# Antibody mutations against a LysR family regulator

The target is a LysR family transcriptional regulator from Leuconostoc mesenteroides.

Target sequence: MEIKQLEYFVTAHNCGSLSKAAAKLFTTQPNVSRVIKLFEQELGSPLFERTSKGLKLTAYGKSIYSYAKKF

Starting antibody Fv, numbered sequentially along each chain: VH: EVQLVESGGGLVKPGGSLRLSCAASGFTGLVISMHWVRQAPGKGLEWVSSIHLDGERIYYADSVKGRFTISRDNSGNSLFLQMNSLRVEDTAVYYCARREMDITREGLSIRLANWGQGTLVTVSS VL: QSVLTQTPSASGTPGQRVTISCSGSRSEFGGGSVYWFQQFPGAAPQLLIYRGNKRPSGVPARFSGSKSDTSASLAISGLRSEDEAHYYCAAWDTILLRYVFGGGTKVTVL

Folding the sequences together gives this model.
Amino acid sequence: MEIKQLEYFVTAHNCGSLSKAAAKLFTTQPNVSRVIKLFEQELGSPLFERTSKGLKLTAYGKSIYSYAKKF
Amino acid sequence: EVQLVESGGGLVKPGGSLRLSCAASGFTGLVISMHWVRQAPGKGLEWVSSIHLDGERIYYADSVKGRFTISRDNSGNSLFLQMNSLRVEDTAVYYCARREMDITREGLSIRLANWGQGTLVTVSS
Amino acid sequence: QSVLTQTPSASGTPGQRVTISCSGSRSEFGGGSVYWFQQFPGAAPQLLIYRGNKRPSGVPARFSGSKSDTSASLAISGLRSEDEAHYYCAAWDTILLRYVFGGGTKVTVL
């Protein structure tokens, strides 16, 4: 459960899109979006920002991602 | 073995100011956010303020908004609370606390686990 | 200012099971972090339970937690005299973006 939030976050960043991450995780895009939103709510800050070029990490998201990559 | 030590408490008259500090050492996980929590004599715990890892997400209890300012140094090892326009109801022990993320093979842990021993602020005429 | 509603007191004899409750809103319990703290007189709070039901290393197994969308419970099985303390629930409110504490429960061992 807790690992799932981190896994979905990392996969979404690595794929650059929620749809591609959903395919890789064998689930739906709405489910990936919901799991990441719950993670953001637990952390207390957004991990991604919306841009015209797609999915981009916030400064907070970069810090979490850098920490997560060590594992 | 995170160690948190608060300082800067004391006796002050209503309308006065104090600056609290919290020094941290022994940091092993990722600090997600830092917090001030207070406890008036004989009362329960009351959240006061939070600052998140990015330094941009800052939150205050309604009772302290506009009077208290939370900050941290660039290293993230020190947390501060500037308290202005102090009132008698601000009398409390002030704790600093850290919310930390730790990742193991067994799972993700996000915990408000590390608390200092507190510093007493007394606001009295 | 918002406060989680806690059982104000609870008591038991050694060996008994004591349960204390904490209630709040869906924004506090449904998707957020839920904690339980133990506090002895003159000491800082100590974490007993995080995420509603997880114990940190070093916390005895006789402490257990559960939660729903609007409530949380702490159970102390095999009550001991050393468990006499104040117990606080806390939550991160995902709408108001702040921590909220319960009013505390005094547990007395008879």
């Amino acid at each position: 459960m807790e690992i799932k939030q981190l896994e979905y976050f990392v996969t979404a960043h690595n794929c650059g899109s929620l749809s591609k991450a959903a395919a890789k995780l064998f689930t739906t895009q709405p489910n990936v979006s919901r799991v990441i939103k719950l993670f953001e709510q637990e952390l207390g800050s957004p991990l991604f920002e919306r841009t015209s070029k797609g999915l981009k990490l916030t400064a907070y998201g970069k810090s979490i991602y850098s920490y997560a990559k060590k594992f | 073995e995170v160690q948190l030590v608060e300082s800067g408490g004391g006796l002050v008259k209503p309308g006065g100011s104090l600056r609290l500090s919290c020094a941290a050492s022994g940091f092993t996980g990722l600090v997600i956010s830092m917090h001030w929590v207070r406890q008036a004599p004989g009362k329960g715990l009351e959240w006061v303020s939070s600052i998140h890892l990015d330094g941009e997400r800052i939150y205050y209890a309604d009772s302290v908004k506009g009077r208290f300012t939370i900050s941290r140094d660039n290293s993230g090892n020190s947390l501060f609370l500037q308290m202005n326009s102090l009132r008698v109801e601000d009398t409390a022990v002030y704790y600093c606390a850290r919310r930390e993320m730790d990742i193991t093979r067994e799972g993700l842990s996000i915990r408000l686990a590390n608390w200092g021993q507190g510093t007493l602020v007394t606001v009295s005429s | 200012q918002s406060v989680l509603t806690q059982t104000p007191s609870a008591s038991g004899t050694p060996g008994q099971r004591v349960t204390i409750s904490c209630s709040g809103s869906r924004s506090e319990f449904g998707g957020g972090s839920v904690y339980w703290f133990q506090q002895f007189p003159g000491a800082a709070p100590q974490l007993l339970i995080y995420r509603g039901n997880k114990r940190p290393s070093g916390v005895p197994a006789r402490f257990s937690g559960s939660k729903s969308d609007t409530s949380a419970s702490l159970a102390i099985s095999g009550l001991r005299s050393e468990d006499e303390a104040h117990y606080y629930c806390a939550a991160w409110d995902t709408i108001l973006l702040r921590y909220v504490f319960g009013g505390g429960t005094k547990v007395t061992v008879l």

Every structure and effect described here is predicted, and none comes from measurement.

## Framework and loops around target Glu42

Problem: Does light W92L leave the predicted affinity intact?

Solution: Predicted affinity actually increases, and this mutant becomes the parent. In CDR-L3, Trp92 only grazes target Gln41 and Gly44, and Leu92 brushes the whole stretch between them. Heavy His52 gains packing and a hydrogen bond with target Tyr60, and heavy Arg99 now rests on target Leu43. The smaller side chain may let these neighbours settle closer.

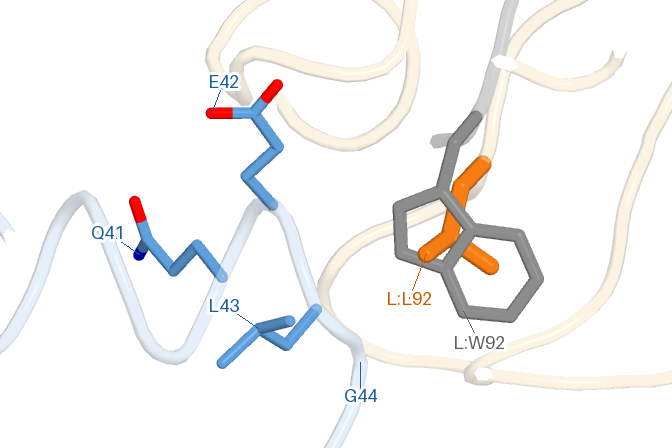
Light W92L beside target Gln41 to Gly44, with the old side chain gray, the new one orange and target residues blue. These views use one predicted model apiece and draw its polar contacts as dashes; the text counts only contacts that most of the models share.

Problem: Characterise the predicted binding outcome of light Y50D.

Solution: Severely impaired binding. Neither residue at this framework position makes steady target contact. Light Ser33 gains a hydrogen bond to target Glu42, but the new contacts of heavy His52 and Arg99 weaken or vanish, and heavy Met101 leaves target Phe39. The tyrosine may support the binding loops from behind.

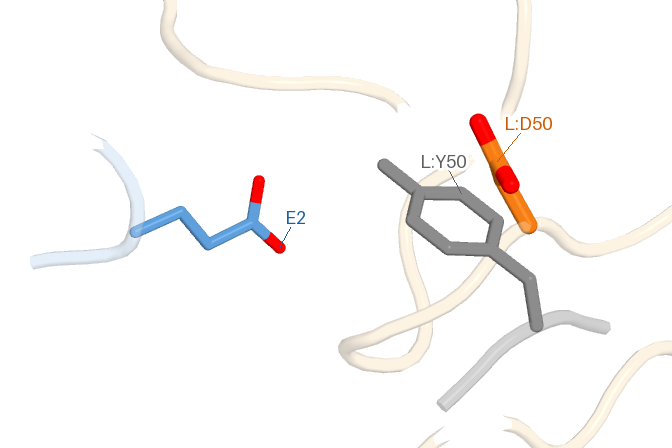
Light Y50D with target Glu2.

Problem: Predicted gain, loss or no change from heavy I110R?

Solution: A large loss. Ile110 in CDR-H3 packs against target Glu42 and Leu43. Arginine forms a salt bridge with Glu42, hydrogen-bonds to target Gln5 and lies against target Phe39 and Leu43. However, heavy Ile32, heavy His52 and light Arg51 each lose a contact. A long, charged side chain probably crowds a site suited to a compact, nonpolar one.

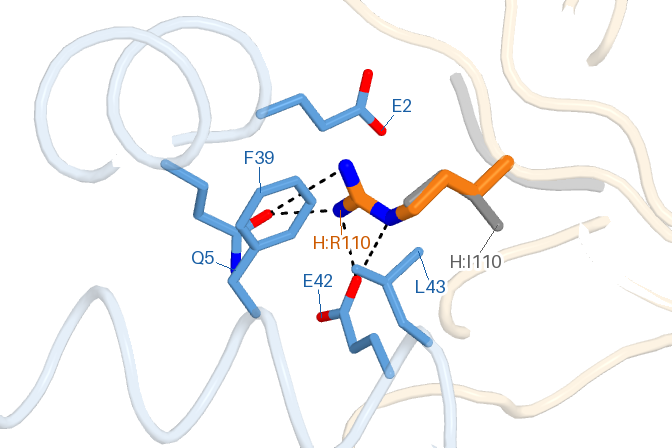
Heavy I110R among target Glu2, Gln5, Phe39, Glu42 and Leu43.

## CDR-H1, CDR-H2 and the light loops

Problem: Would dropping heavy T28I from the panel mean missing a better predicted binder?

Solution: No, it is expected to bind about the same, so the parent stays. Neither side chain at this CDR-H1 position steadily touches the target, leaving the added hydrophobicity nothing to act on.

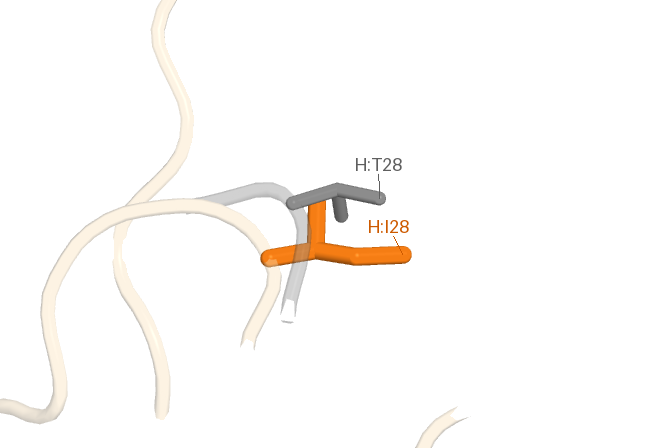
Heavy T28I, with no target residue close enough to draw.

Problem: Verdict on heavy I32V for predicted binding?

Solution: Neutral, and it is not kept. The shorter valine in CDR-H1 still packs against target Leu43. Its backbone gains a hydrogen bond to target Tyr60 while heavy His52 loses one, and the two changes may cancel.

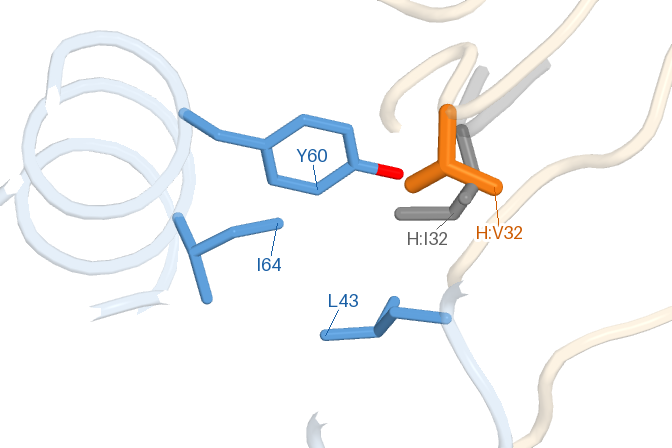
Heavy I32V near target Leu43, Tyr60 and Ile64.

Problem: Do heavy R57T, light G32K and light L97N together leave the predicted affinity intact?

Solution: Predicted affinity rises, and all three enter the parent. In CDR-H2, Thr57 keeps arginine's hydrogen bond to target Ser45 but gives up its packing on Ser45 and Pro46. In CDR-L1, Lys32 lies against target Glu42, which glycine hardly reached, placing positive charge near an acid. In CDR-L3, Asn97 covers target Gly44 as leucine did.

Elsewhere, heavy Tyr59 gains a hydrogen bond to the backbone of target Gly44, while some packing is lost, including heavy Ile32 on target Leu43. No single mutation can be credited.

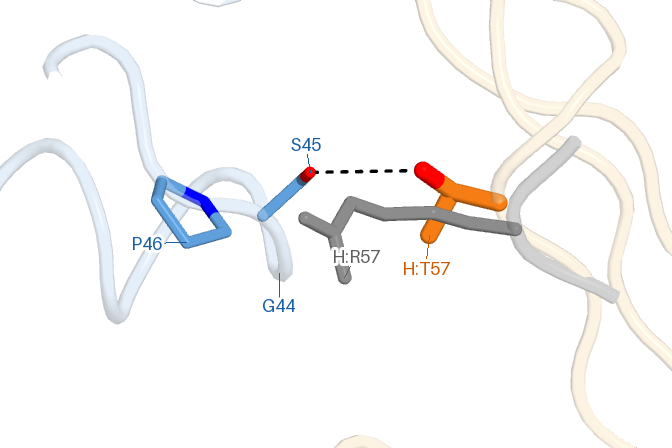
Heavy R57T beside target Gly44, Ser45 and Pro46.

Problem: Characterise the predicted binding outcome of heavy L53Y.

Solution: Strongly impaired binding. Leu53 in CDR-H2 sits against target Tyr60 and Ser63, whereas tyrosine holds only Ser63. Heavy Ile32 returning to target Leu43 does not compensate. The rigid ring probably fits this helix surface less well than a branched aliphatic side chain.

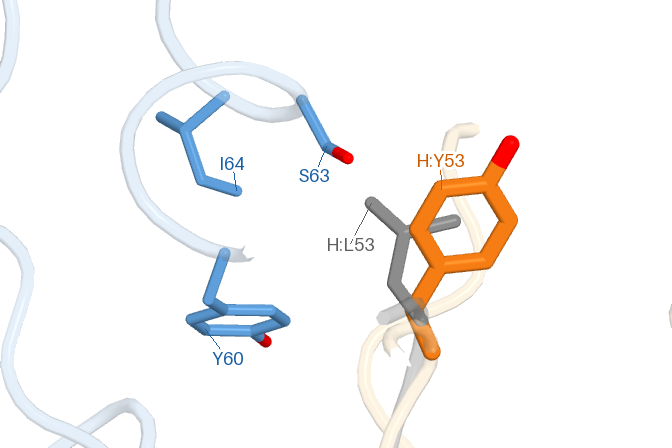
Heavy L53Y near target Tyr60, Ser63 and Ile64.

Problem: Predicted gain, loss or no change from light N97T?

Solution: Loss. Both residues pack against target Gly44, so the local contact does not explain it. Farther away, light Arg51 gains a hydrogen bond to target Gln5, but heavy Leu108 loses its hold on target Glu2 and Gln5, and heavy Met101 leaves target Leu6. The binder may sit slightly differently.

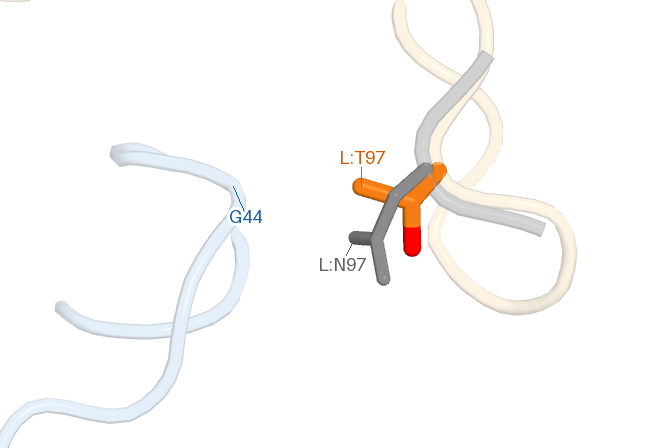
Light N97T beside target Gly44.

Problem: Would dropping heavy I32T from the panel mean missing a better predicted binder?

Solution: Yes, it is expected to bind better and becomes the parent. Ile32 by now offers only a backbone hydrogen bond to target Tyr60. Threonine keeps that and restores packing on target Leu43. Heavy Arg99 gains a hydrogen bond to Tyr60, and heavy Ile110 packs against Leu43.

Similarly sized valine was neutral in an earlier parent, so size alone may not be the reason. Threonine's polarity could suit these surroundings, although its hydroxyl shows no direct bond to the target.

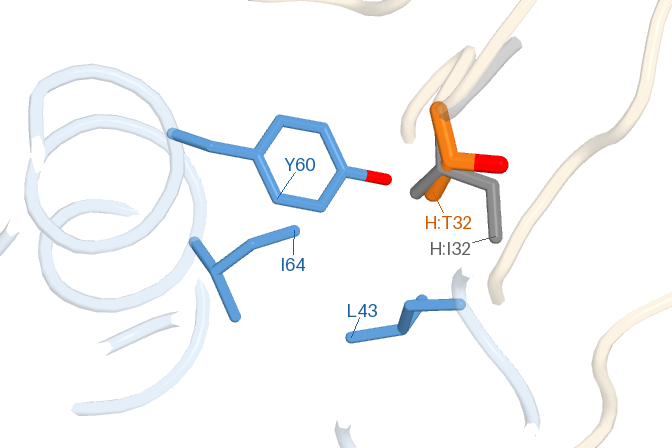
Heavy I32T near target Leu43, Tyr60 and Ile64.

## CDR-H3 and the rim by target Tyr67

Problem: Verdict on heavy G29D for predicted binding?

Solution: Neutral, so the parent stays. Glycine and aspartate at this CDR-H1 position both merely skim target Tyr67, and the new charge finds no partner on the target.

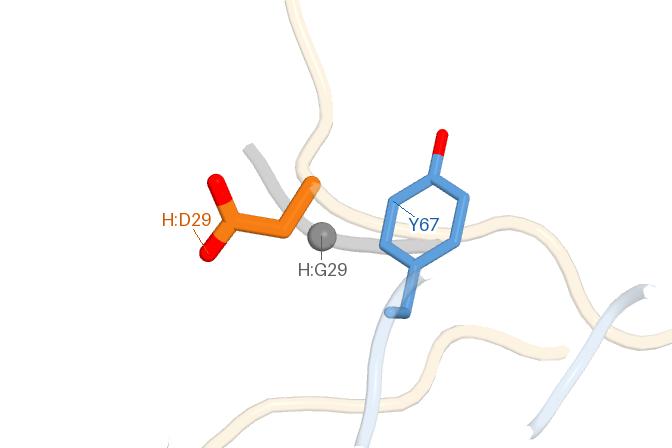
Heavy G29D near target Tyr67.

Problem: Does heavy D102N leave the predicted affinity intact?

Solution: Yes, predicted affinity is intact, and the parent is unchanged. Acid and amide alike make only glancing contact with target Tyr67, which suggests that this CDR-H3 charge contributes little.

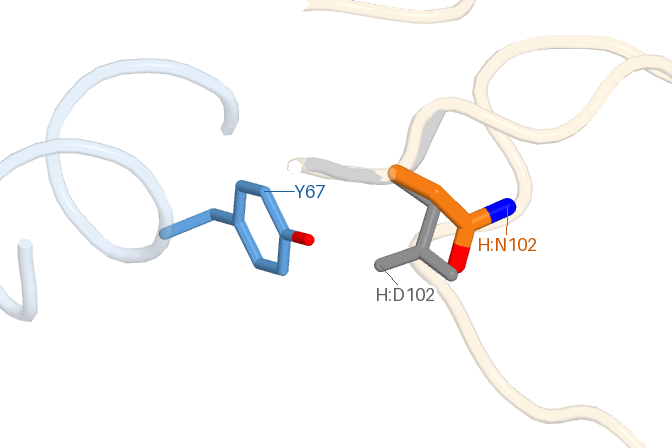
Heavy D102N near target Tyr67.

Problem: Characterise the predicted binding outcome of heavy L108S.

Solution: Impaired binding. Leu108 in CDR-H3 nestles against target Gln5, Leu6 and Phe39, and its backbone hydrogen-bonds to that of target Glu2. Serine retains only a faint touch on Gln5. It seems too small and polar to cover this largely hydrophobic patch or hold the backbone in place.

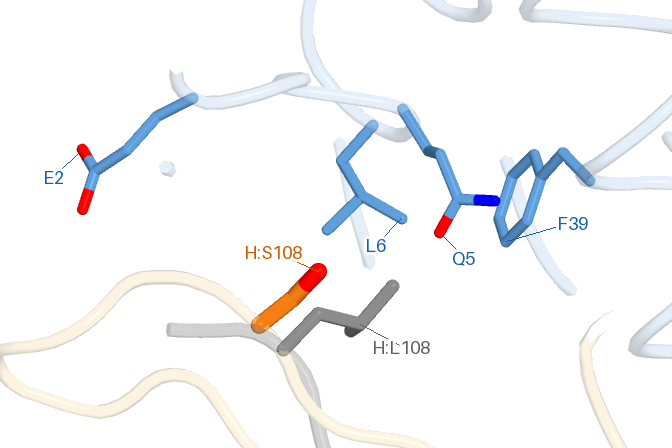
Heavy L108S with target Glu2, Gln5, Leu6 and Phe39.

Problem: Predicted gain, loss or no change from heavy G29Y, D102E and G107M together?

Solution: Loss. Tyr29 and Glu102 still only skim target Tyr67. Met107 in CDR-H3 packs against target Met1, where glycine just brushed target Glu2. Heavy Met101 and Ile103 gain contacts with Tyr67, but Met101 leaves target Phe39. That trade, or replacing flexible glycines, could be costly, though the mutations cannot be judged separately.

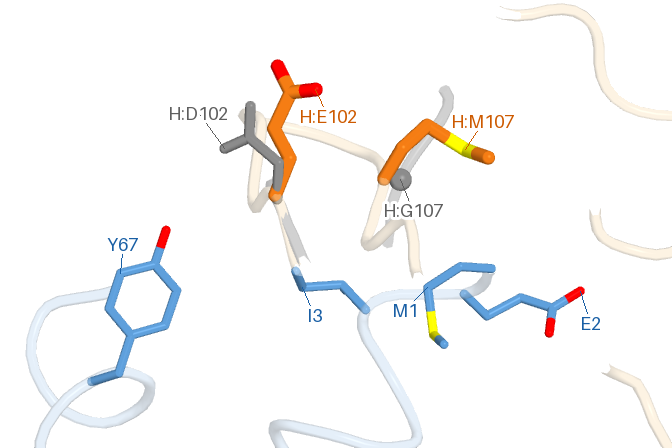
Heavy G107M and D102E with target Met1, Glu2, Ile3 and Tyr67.

Problem: Would dropping heavy I110P from the panel mean missing a better predicted binder?

Solution: No, predicted binding declines sharply. Isoleucine packs against target Glu42 and Leu43, while the proline mutant cannot be placed reliably on the target, so its contacts are unknown. Proline restricts the backbone and lacks an amide hydrogen, so it may distort CDR-H3.

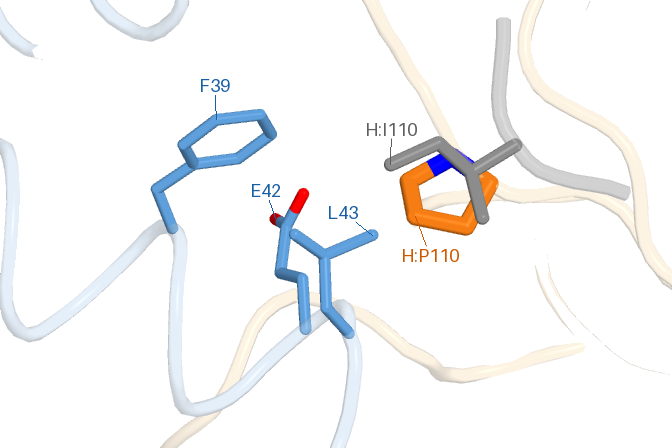
Heavy I110P with target Phe39, Glu42 and Leu43.

Problem: Verdict on heavy L30I, R99L and D102F together for predicted binding?

Solution: Highly detrimental. Ile30 in CDR-H1 keeps leucine's packing on target Tyr67, while Phe102 has no steady contact. In CDR-H3, Leu99 still meets target Leu43 but cannot make arginine's hydrogen bonds to target Tyr60 and the backbones of Glu42 and Leu43. Heavy Tyr59 and light Ser33 also lose bonds to the target backbone. Losing this network is a plausible cause, but R99L is not tested alone.

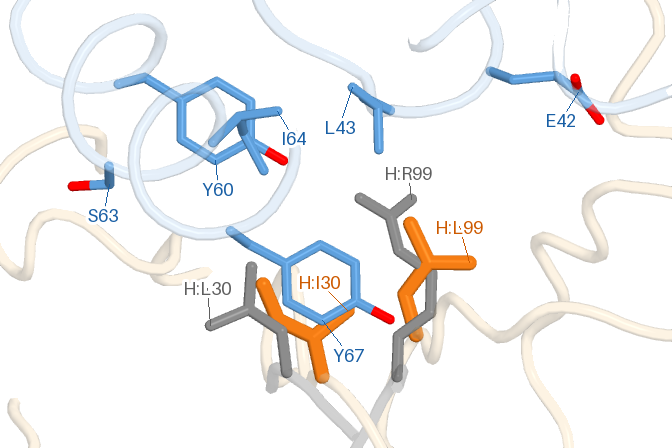
Heavy R99L and L30I with target Glu42, Leu43, Tyr60, Ser63, Ile64 and Tyr67.

## The whole interface

The best design carries heavy I32T and R57T with light G32K, W92L and L97N. It is predicted to bind far better than the start, with a confidently modelled interface.

Final sequence: VH: EVQLVESGGGLVKPGGSLRLSCAASGFTGLVTSMHWVRQAPGKGLEWVSSIHLDGETIYYADSVKGRFTISRDNSGNSLFLQMNSLRVEDTAVYYCARREMDITREGLSIRLANWGQGTLVTVSS VL: QSVLTQTPSASGTPGQRVTISCSGSRSEFGGKSVYWFQQFPGAAPQLLIYRGNKRPSGVPARFSGSKSDTSASLAISGLRSEDEAHYYCAALDTILNRYVFGGGTKVTVL

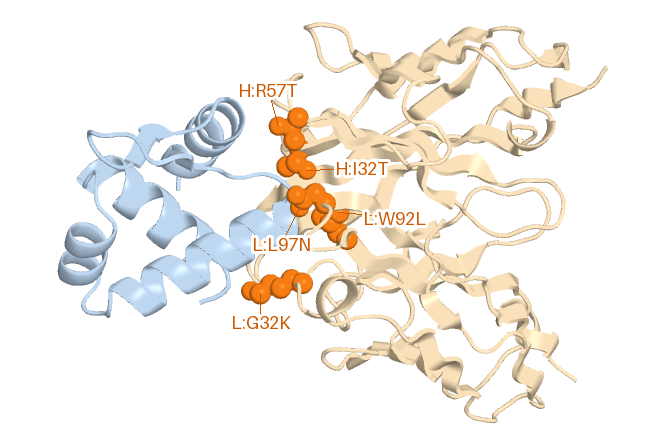
The final complex, with the target pale blue, the binder pale orange and side chains that differ from the start as orange spheres.

The predictions favor hydrogen-bond donors facing the target backbone from Glu42 to Gly44, supplied by heavy Arg99, heavy Tyr59 and light Ser33. Positive charge sits nearby, with light Arg51 pairing with target Glu2 and Glu42, and light Lys32 beside Glu42.

Packing calls for aliphatic side chains: heavy Ile110 on target Glu42 and Leu43, heavy Leu108 on target Leu6 and Phe39, and heavy Leu53 on target Tyr60 and Ser63. Heavy Met101 adds cover over target Phe39, Ile64 and Tyr67. Threonine is favored at heavy 32, leucine over tryptophan at light 92, and asparagine over threonine at light 97.

The predictions argue against arginine or proline at heavy 110, tyrosine at heavy 53, serine at heavy 108 and aspartate at light 50, even though that position makes no steady target contact. Single mutations at heavy 28, 29 and 102 are tolerated but bring no predicted gain.